# Fitting two helices around a tryptophan on an HD-GYP domain

A tryptophan stands out from one helix of our target, an HD-GYP domain-containing protein from the Terrabacteria group. Leucines, isoleucines and tyrosines lie nearby, with charged residues around the edges. The binder is a 75-residue miniprotein that meets this surface with two helices.

Target sequence: MNRYRKLHESRRELEVAYDALQRAYDTTIVGWSRALDLRDQETEGHSQRVTEMTIRMAQAVGLSEADIIHVRRGALLHDIGKLGIPDAILHKPGPLSDEEWVIMRKHPEYAYEWLVPIEYLRPALDIPYNHHERWDGGGYPRKLAGTAIPLAARMFALADVWDALRSDRPYRKGWPIARVKEHIAGLSGSHFDPDLAPIFLTLHEDDV

Starting binder: MLKDFLTMFRISRKILNRVLRAGKKFKKNGNPEDSKRIKKFVSVMAEAYYENYEILKKVIRIKKSIKELKEEEEE

This is the structural model for those sequences.
């Protein structure tokens, strides 16, 4: 009976179509990431650079290819929750007030709220939700400390701070590489995971 | 499947609105390269949406066929 062969062929076709859908969705979130970078010209390419550095960390610590896919997705989308932040706060040229910071600190929760209904992205939420947590527990939104912070978010924090300090801003030039390395090393065990910070710095050893 | 697609579409609309507001600032600042990037972004997003939908329809159709084949086997 050909029914047995038809079922096998249909399952193969489903696998192929599902993989194509996953890749199409991945193309969509790359577009989202680029669009989010566009709204702030001084950070053009920021999400791509931070994603690549985070992936290098994930490879160095031995994550599987399957896990790295979700790390990539999460890193690309880390700041999507800023869509919920008013433009007056998001684009303020000076420091935020305490009241404005209460609003700004909601963007990881907005990212979680908006992405969790999307099953394809659910495994990727560690970075969007937790990328502002600090190793010492002084971060947000949940004040997680130590290894309670997901590994992907602990790796991402290093890449995010590196890119922020290396990048030129309208009111300051990016820091020299040596200064950024000293800053990250000095925050090992407070802002950053003390096991991950040395690994990250080793990956940038050849940078001038 | 359909839920993920619809939710992603809604998020795409939010992002588009923010990009269009940024584009108004770019025009005031006289940067024509950013206006071109915005128009290209809108076009790319529209194409991605239609491609995603076509693939989604194929996935749904195949899953329905598998379910029907399994039910016929159980007869």
């Amino acid at each position: 009976m050909n029914r047995y062969r038809k079922l096998h062929e249909s399952r193969r076709e489903l696998e192929v179509a599902y993989d194509a859908l996953q890749r199409a969705y991945d193309t969509t979130i790359v577009g989202w990431s680029r669009a989010l970078d566009l709204r702030d010209q001084e950070t053009e390419g920021h999400s791509q650079r931070v994603t690549e550095m985070t992936i290098r960390m994930a490879q160095a610590v031995g994550l599987s290819e399957a896990d790295i896919i979700h790390v990539r997705r999460g890193a690309l989308l880390h700041d999507i929750g800023k869509l919920g932040i008013p433009d007056a706060i998001l684009h303020k040229p000076g420091p935020l007030s305490d009241e404005e910071w209460v609003i700004m600190r909601k963007h990881p929760e907005y990212a979680y709220e908006w992405l969790v209904p999307i099953e394809y992205l659910r495994p990727a939420l560690d970075i969007p939700y937790n990328h502002h947590e600090r190793w010492d527990g002084g971060g947000y939104p949940r004040k997680l400390a130590g290894t309670a912070i997901p590994l992907a978010a602990r790796m991402f924090a290093l890449a995010d701070v590196w890119d922020a300090l290396r990048s030129d801003r309208p009111y300051r030039k990016g820091w020299p590489i040596a200064r950024v390395k000293e800053h990250i090393a000095g925050l090992s065990g407070s802002h950053f995971d003390p096991d991950l910070a040395p690994i990250f710095l080793t990956l940038h050893e050849d940078d001038v | 499947m359909l839920k993920d697609f619809l939710t992603m579409f809604r998020i795409s609309r939010k992002i588009l609105n923010r990009v269009l507001r940024a584009g108004k600032k770019f025009k005031k600042n006289g940067n024509p390269e950013d206006s071109k990037r915005i128009k290209k972004f809108v076009s790319v997003m529209a194409e991605a949406y239609y491609e995603n939908y076509e693939i989604l329809k194929k996935v749904i159709r195949i899953k329905k066929s598998i379910k029907e084949l399994k039910e016929e086997e159980e007869e």

Every structure and every change in binding here is computed, and none is measured at the bench.

The binder's first helix crosses that tryptophan, the target's W32, while its second runs along the target's long N-terminal helix. A script picks the substitutions, always in the binder, and each design is built on and compared with the incumbent, the best design so far.

## The tryptophan patch and the target's N-terminus

What happens when F5H, M8F, I11L and I62V arrive together?

Prediction: Affinity falls, so the starting binder remains the incumbent. H5 hydrogen-bonds to the target's Y25, and F8 reaches target I29 and L121 while leaving Y120. L11 loses touch with target W114, and V62 keeps the isoleucine's partners. The hydrogen bond from binder S12 to target W32 also disappears, but no single substitution can be blamed.

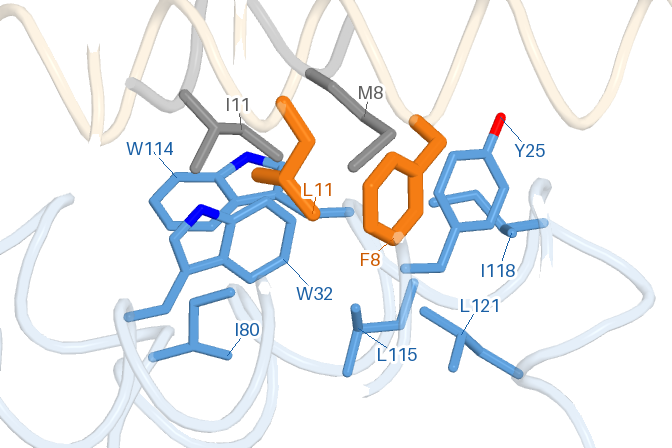
M8F and I11L near target Y25, W32, W114 and I118, with old side chains gray, new ones orange and target residues blue. Throughout, dashed lines are the polar contacts of just the one model drawn; the text counts only contacts that most of the models share.

Does E72Q matter, near the binder's C-terminus?

Prediction: Affinity is about level, and the incumbent stays. Glutamine keeps the backbone hydrogen bond with the target's R3 and adds some packing against it, apparently of little value this far out.

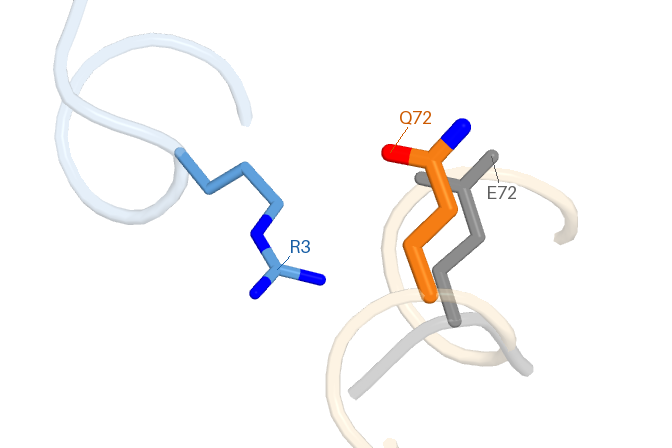
E72Q beside target R3.

What about K14F, in the first helix?

Prediction: This design binds better and becomes the incumbent. The lysine only grazes the target's L83 and W114, whereas phenylalanine packs against both. An aromatic ring probably covers this greasy patch better than a flexible, charged chain. The gain comes even though binder R18 loses its salt bridge to target D87.

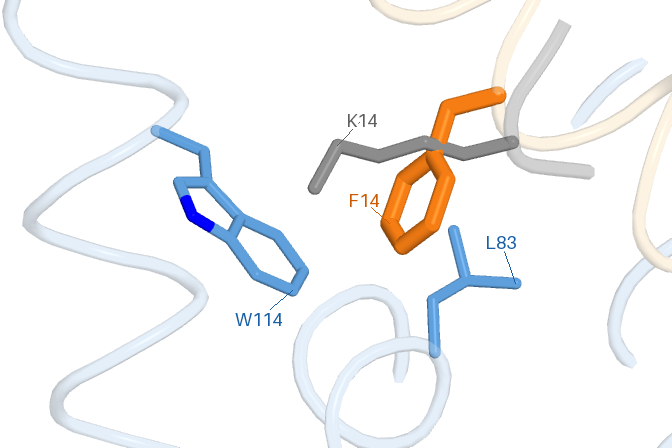
K14F with target L83 and W114.

## Along both helices

How do I15F and I66Y fare as a pair?

Prediction: Affinity falls sharply, and neither is kept. F15 adds the target's I80 to its existing partners, W32 and L83. Y66 keeps the isoleucine's contacts and hydrogen-bonds to target R11. Meanwhile, binder S12 loses its bond to target W32, and binder F14 comes off target W114. This pair alone cannot tell us which ring is responsible.

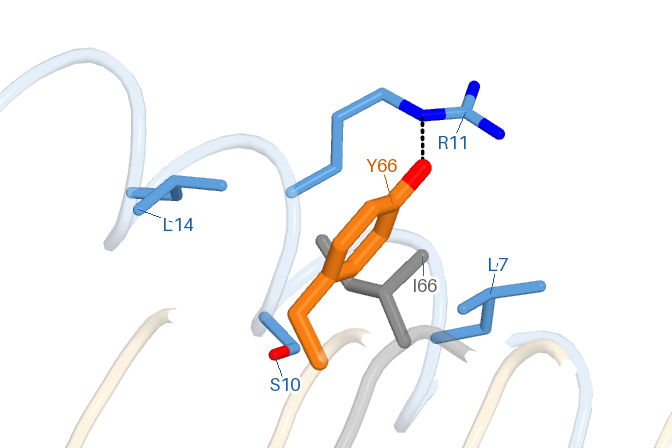
I66Y among target L7, S10, R11 and L14.

What does K70L do toward the end of the second helix?

Prediction: Binding is essentially unchanged, so the lysine stays. Leucine removes a positive charge near the target's R11 and packs against its L7. Both sound helpful, but this edge may be too exposed for either to count.

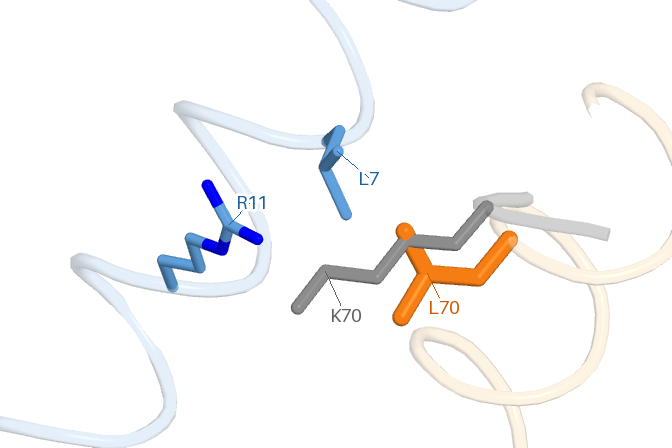
K70L near target L7 and R11.

And a charge reversal in the second helix, D34K?

Prediction: Affinity holds steady, and the incumbent stands. The aspartate merely brushes the target's L38, and the lysine finds no lasting partner.

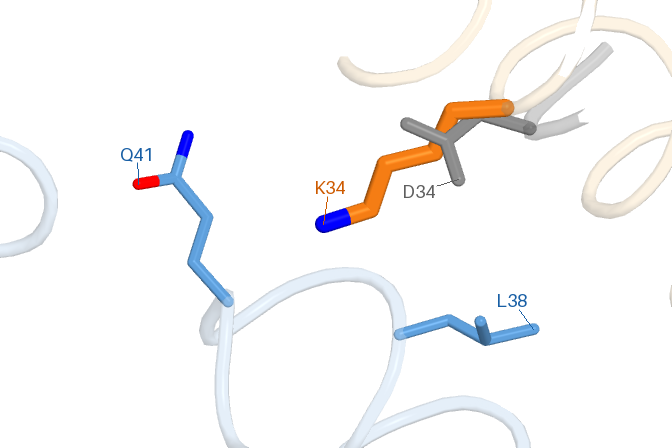
D34K near target L38 and Q41.

What if D34K is combined with I66Y?

Prediction: Affinity rises, and both substitutions enter the incumbent. K34 hardly meets the target, while Y66 lies against target L7, S10, R11 and L14, as isoleucine does. Since D34K alone is neutral, tyrosine is the likelier contributor, perhaps because its broad ring covers those residues more fully. Its hydrogen bond to target R11 is absent here, so that cannot be the explanation.

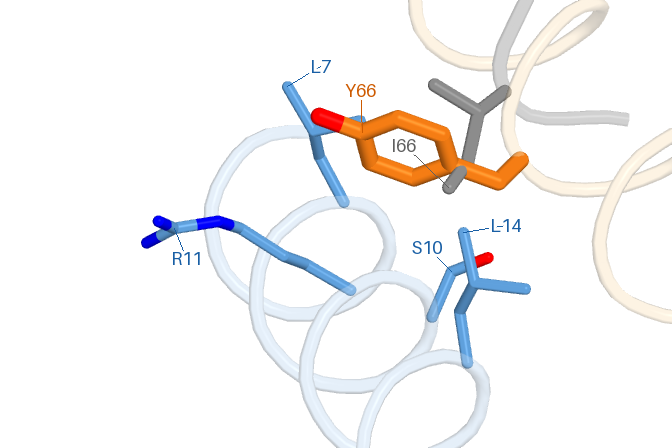
I66Y against target L7, S10, R11 and L14.

## The hydrophobic center and the rim

How does the binder take M8F, R21E, I38M and I62V?

Prediction: It binds worse, and all are dropped. F8 again trades the target's Y120 for I29 and L121. Binder position 21 has no stable contact with either charge, M38 extends from target L38 to R39, and V62 keeps the same neighbors. M8F and I62V both recur from the first design, so either could be costly.

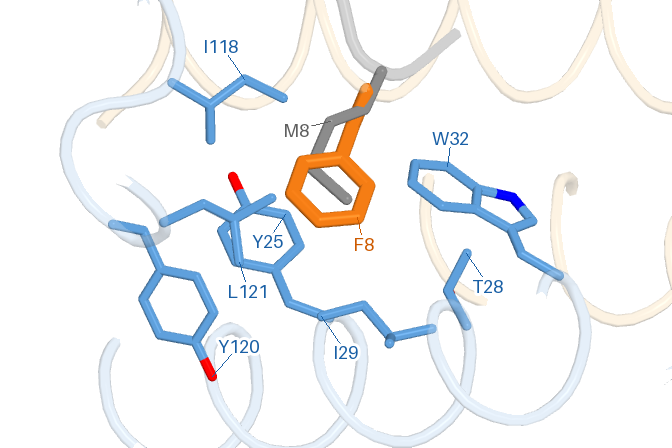
M8F among target Y25, W32, I118 and Y120.

What does I15F do by itself?

Prediction: Binding is much worse, and isoleucine stays. The ring still touches the target's W32 and L83 and now reaches L36, so lost contacts do not explain the drop. More likely, the space suits a compact branched side chain and a ring strains the fit. That could also account for the poor predicted showing of I15F with I66Y.

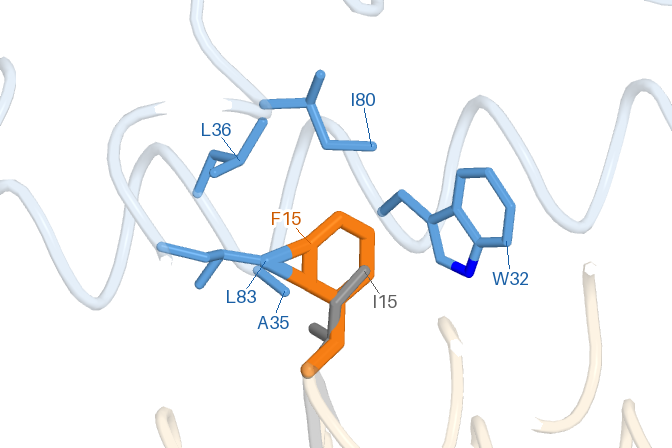
I15F near target W32, L36 and L83.

Does trimming the second helix with L69A change anything?

Prediction: Affinity barely moves, and the incumbent is retained. Leucine only skims the target's K6, L7 and S10, while alanine settles against K6 and L7. Bulk seems optional here.

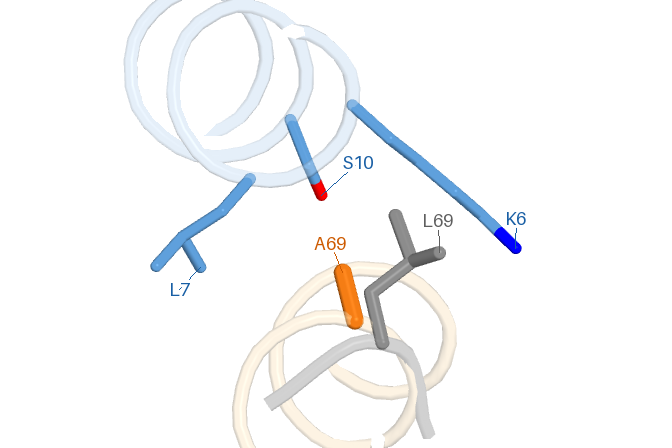
L69A beside target K6, L7 and S10.

What about E73L, one turn farther along?

Prediction: Binding is much the same, so E73L is set aside. Leucine turns glancing contacts into packing against the target's R3, Y4 and L7. As at binder position 70, extra hydrophobic contact on the rim appears to earn little.

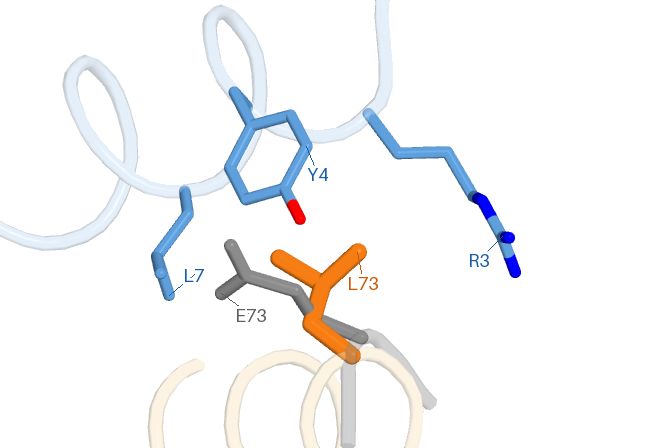
E73L with target R3, Y4 and L7.

How do two phenylalanines, M8F and Y66F, compare with the incumbent?

Prediction: They bind worse, and neither is adopted. F66 gives up the hydroxyl but keeps the same target partners. F8 once more gains target I29 and loses Y120. Every design with M8F has lower predicted affinity, suggesting that flexible methionine fits beside target W32 better than a rigid ring, though M8F is never tested alone.

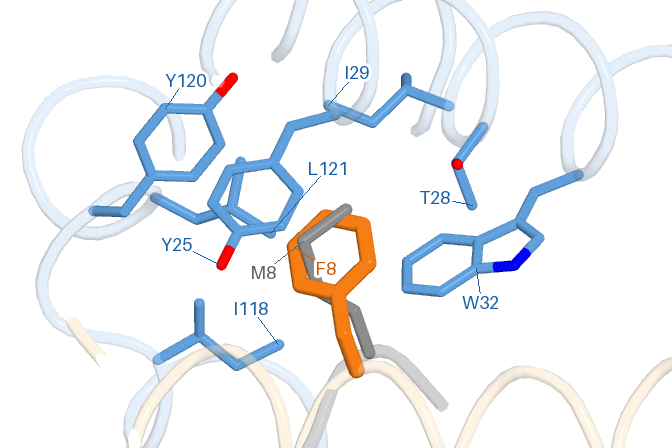
M8F near target I29, W32 and Y120.

## The first helix's polar contacts and the middle of the second

What comes of I11Y, R18Y, K63M and Y66W?

Prediction: Affinity drops, leaving the incumbent in place. Y11 adds packing against the target's W114 and I118 and a hydrogen bond to the W114 backbone. Binder Y18 replaces a like-charge encounter with target R39 with a hydrogen bond. M63 still touches target L14, but W66 no longer does, and binder M8 loses target T28. The added bulk may unsettle the fit, but its effects cannot be separated.

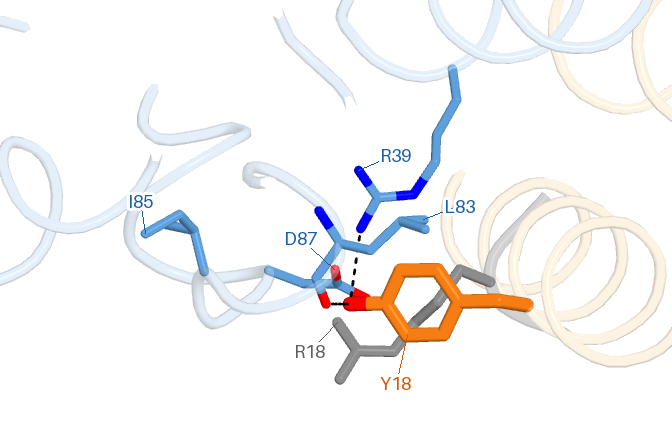
R18Y near target R39, L83 and D87.

What about I11L, S12N, R18K and K24E?

Prediction: The design binds better, and all four carry into the new incumbent. L11 stays on the target's W32. N12 preserves serine's hydrogen bond to that tryptophan and also packs against it. K18 remains near target R39 and L83 but loses the bond to the L83 backbone, and binder position 24 makes no steady contact either way. Asparagine's fuller contact is a plausible source of the gain, though it is not isolated.

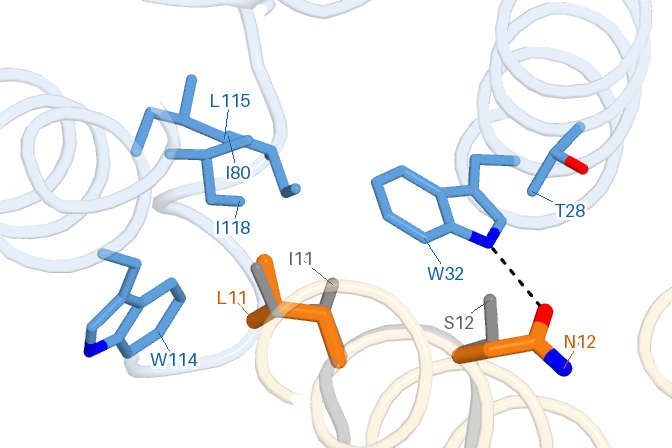
I11L and S12N near target T28, W32 and W114.

Where do K3V, V19I, N52L and I62N take the binder?

Prediction: Affinity falls, and the incumbent holds. V3 barely reaches the target's P117, and I19 adds target R39 to its contact with A35. L52 gains packing on target L21 and Y25 but gives up the hydrogen bond to T28. N62 bonds to the target's E13 backbone while placing a polar group against its L14. Either change in polarity could be a mismatch.

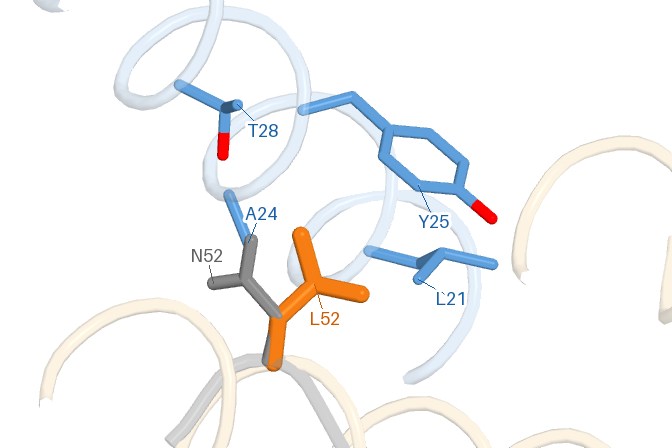
N52L among target L21, A24, Y25 and T28.

And K3L, N52A, L69R and K70A?

Prediction: This combination binds worse and is not kept. L3 has no steady contact, A70 only grazes the target's L7, and R69 adds a hydrogen bond to target S10. A52 loses the bond to target T28 and most of its packing. Both replacements of binder N52 sacrifice that bond, which suggests it matters, although neither comes alone.

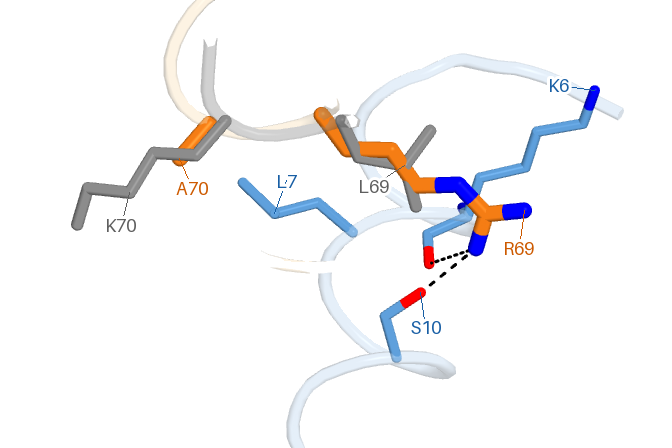
L69R and K70A near target K6, L7 and S10.

What follows from shortening two side chains with I55V and E73D?

Prediction: Affinity is about unchanged, and the incumbent remains. Valine covers the target's A20 and L21 as isoleucine does, and D73 rests against target L7 on the rim. The smaller residues appear sufficient.

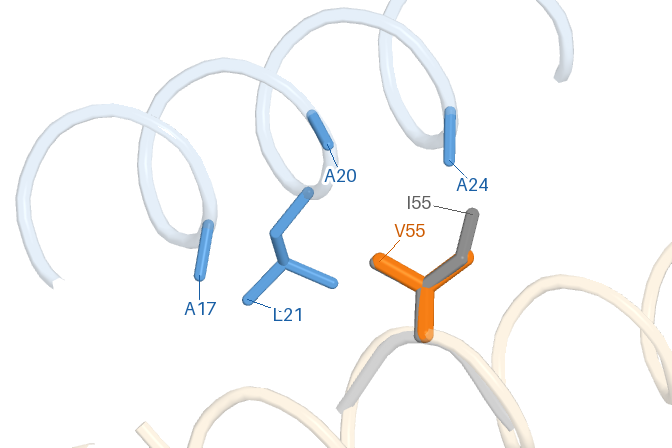
I55V against target A20 and L21.

## The whole interface

The best design overall carries I11L, S12N, K14F, R18K, K24E, D34K and I66Y. It is predicted to bind far better than the starting binder, and its modelled interface is a confident one.

Final binder: MLKDFLTMFRLNRFILNKVLRAGEKFKKNGNPEKSKRIKKFVSVMAEAYYENYEILKKVIRIKKSYKELKEEEEE

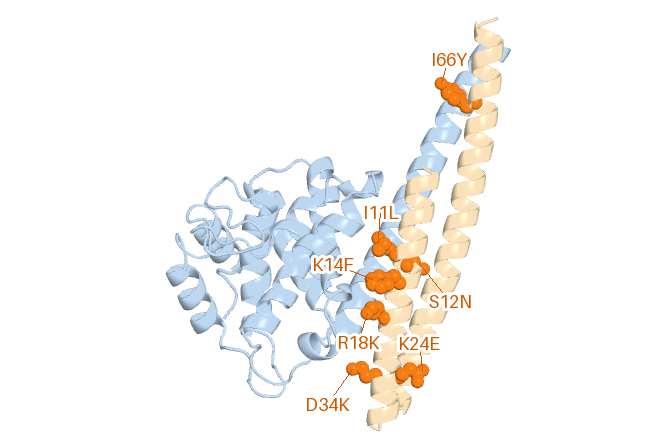
The final complex, with the target pale blue, the binder pale orange and side chains that differ from the start shown as orange spheres.

The predictions favor a close hydrophobic fit around the target's W32, supplied by binder M8, L11 and I15, with N12 offering a hydrogen bond. The clearest single gain is phenylalanine at binder position 14, covering target L83 and W114. Next door, position 15 favors isoleucine, and phenylalanine there is the clearest thing to avoid. It looks unpromising at position 8 too, on less direct evidence.

On the binder's second helix, the predictions lean toward keeping N52 bonded to target T28, branched hydrophobic residues at 55 and 62, and tyrosine at 66 against target L7 and L14. The changes tried at binder positions 69 to 73 bring no predicted gain, so the side chains that appear to count are those shaped to the main hydrophobic patches.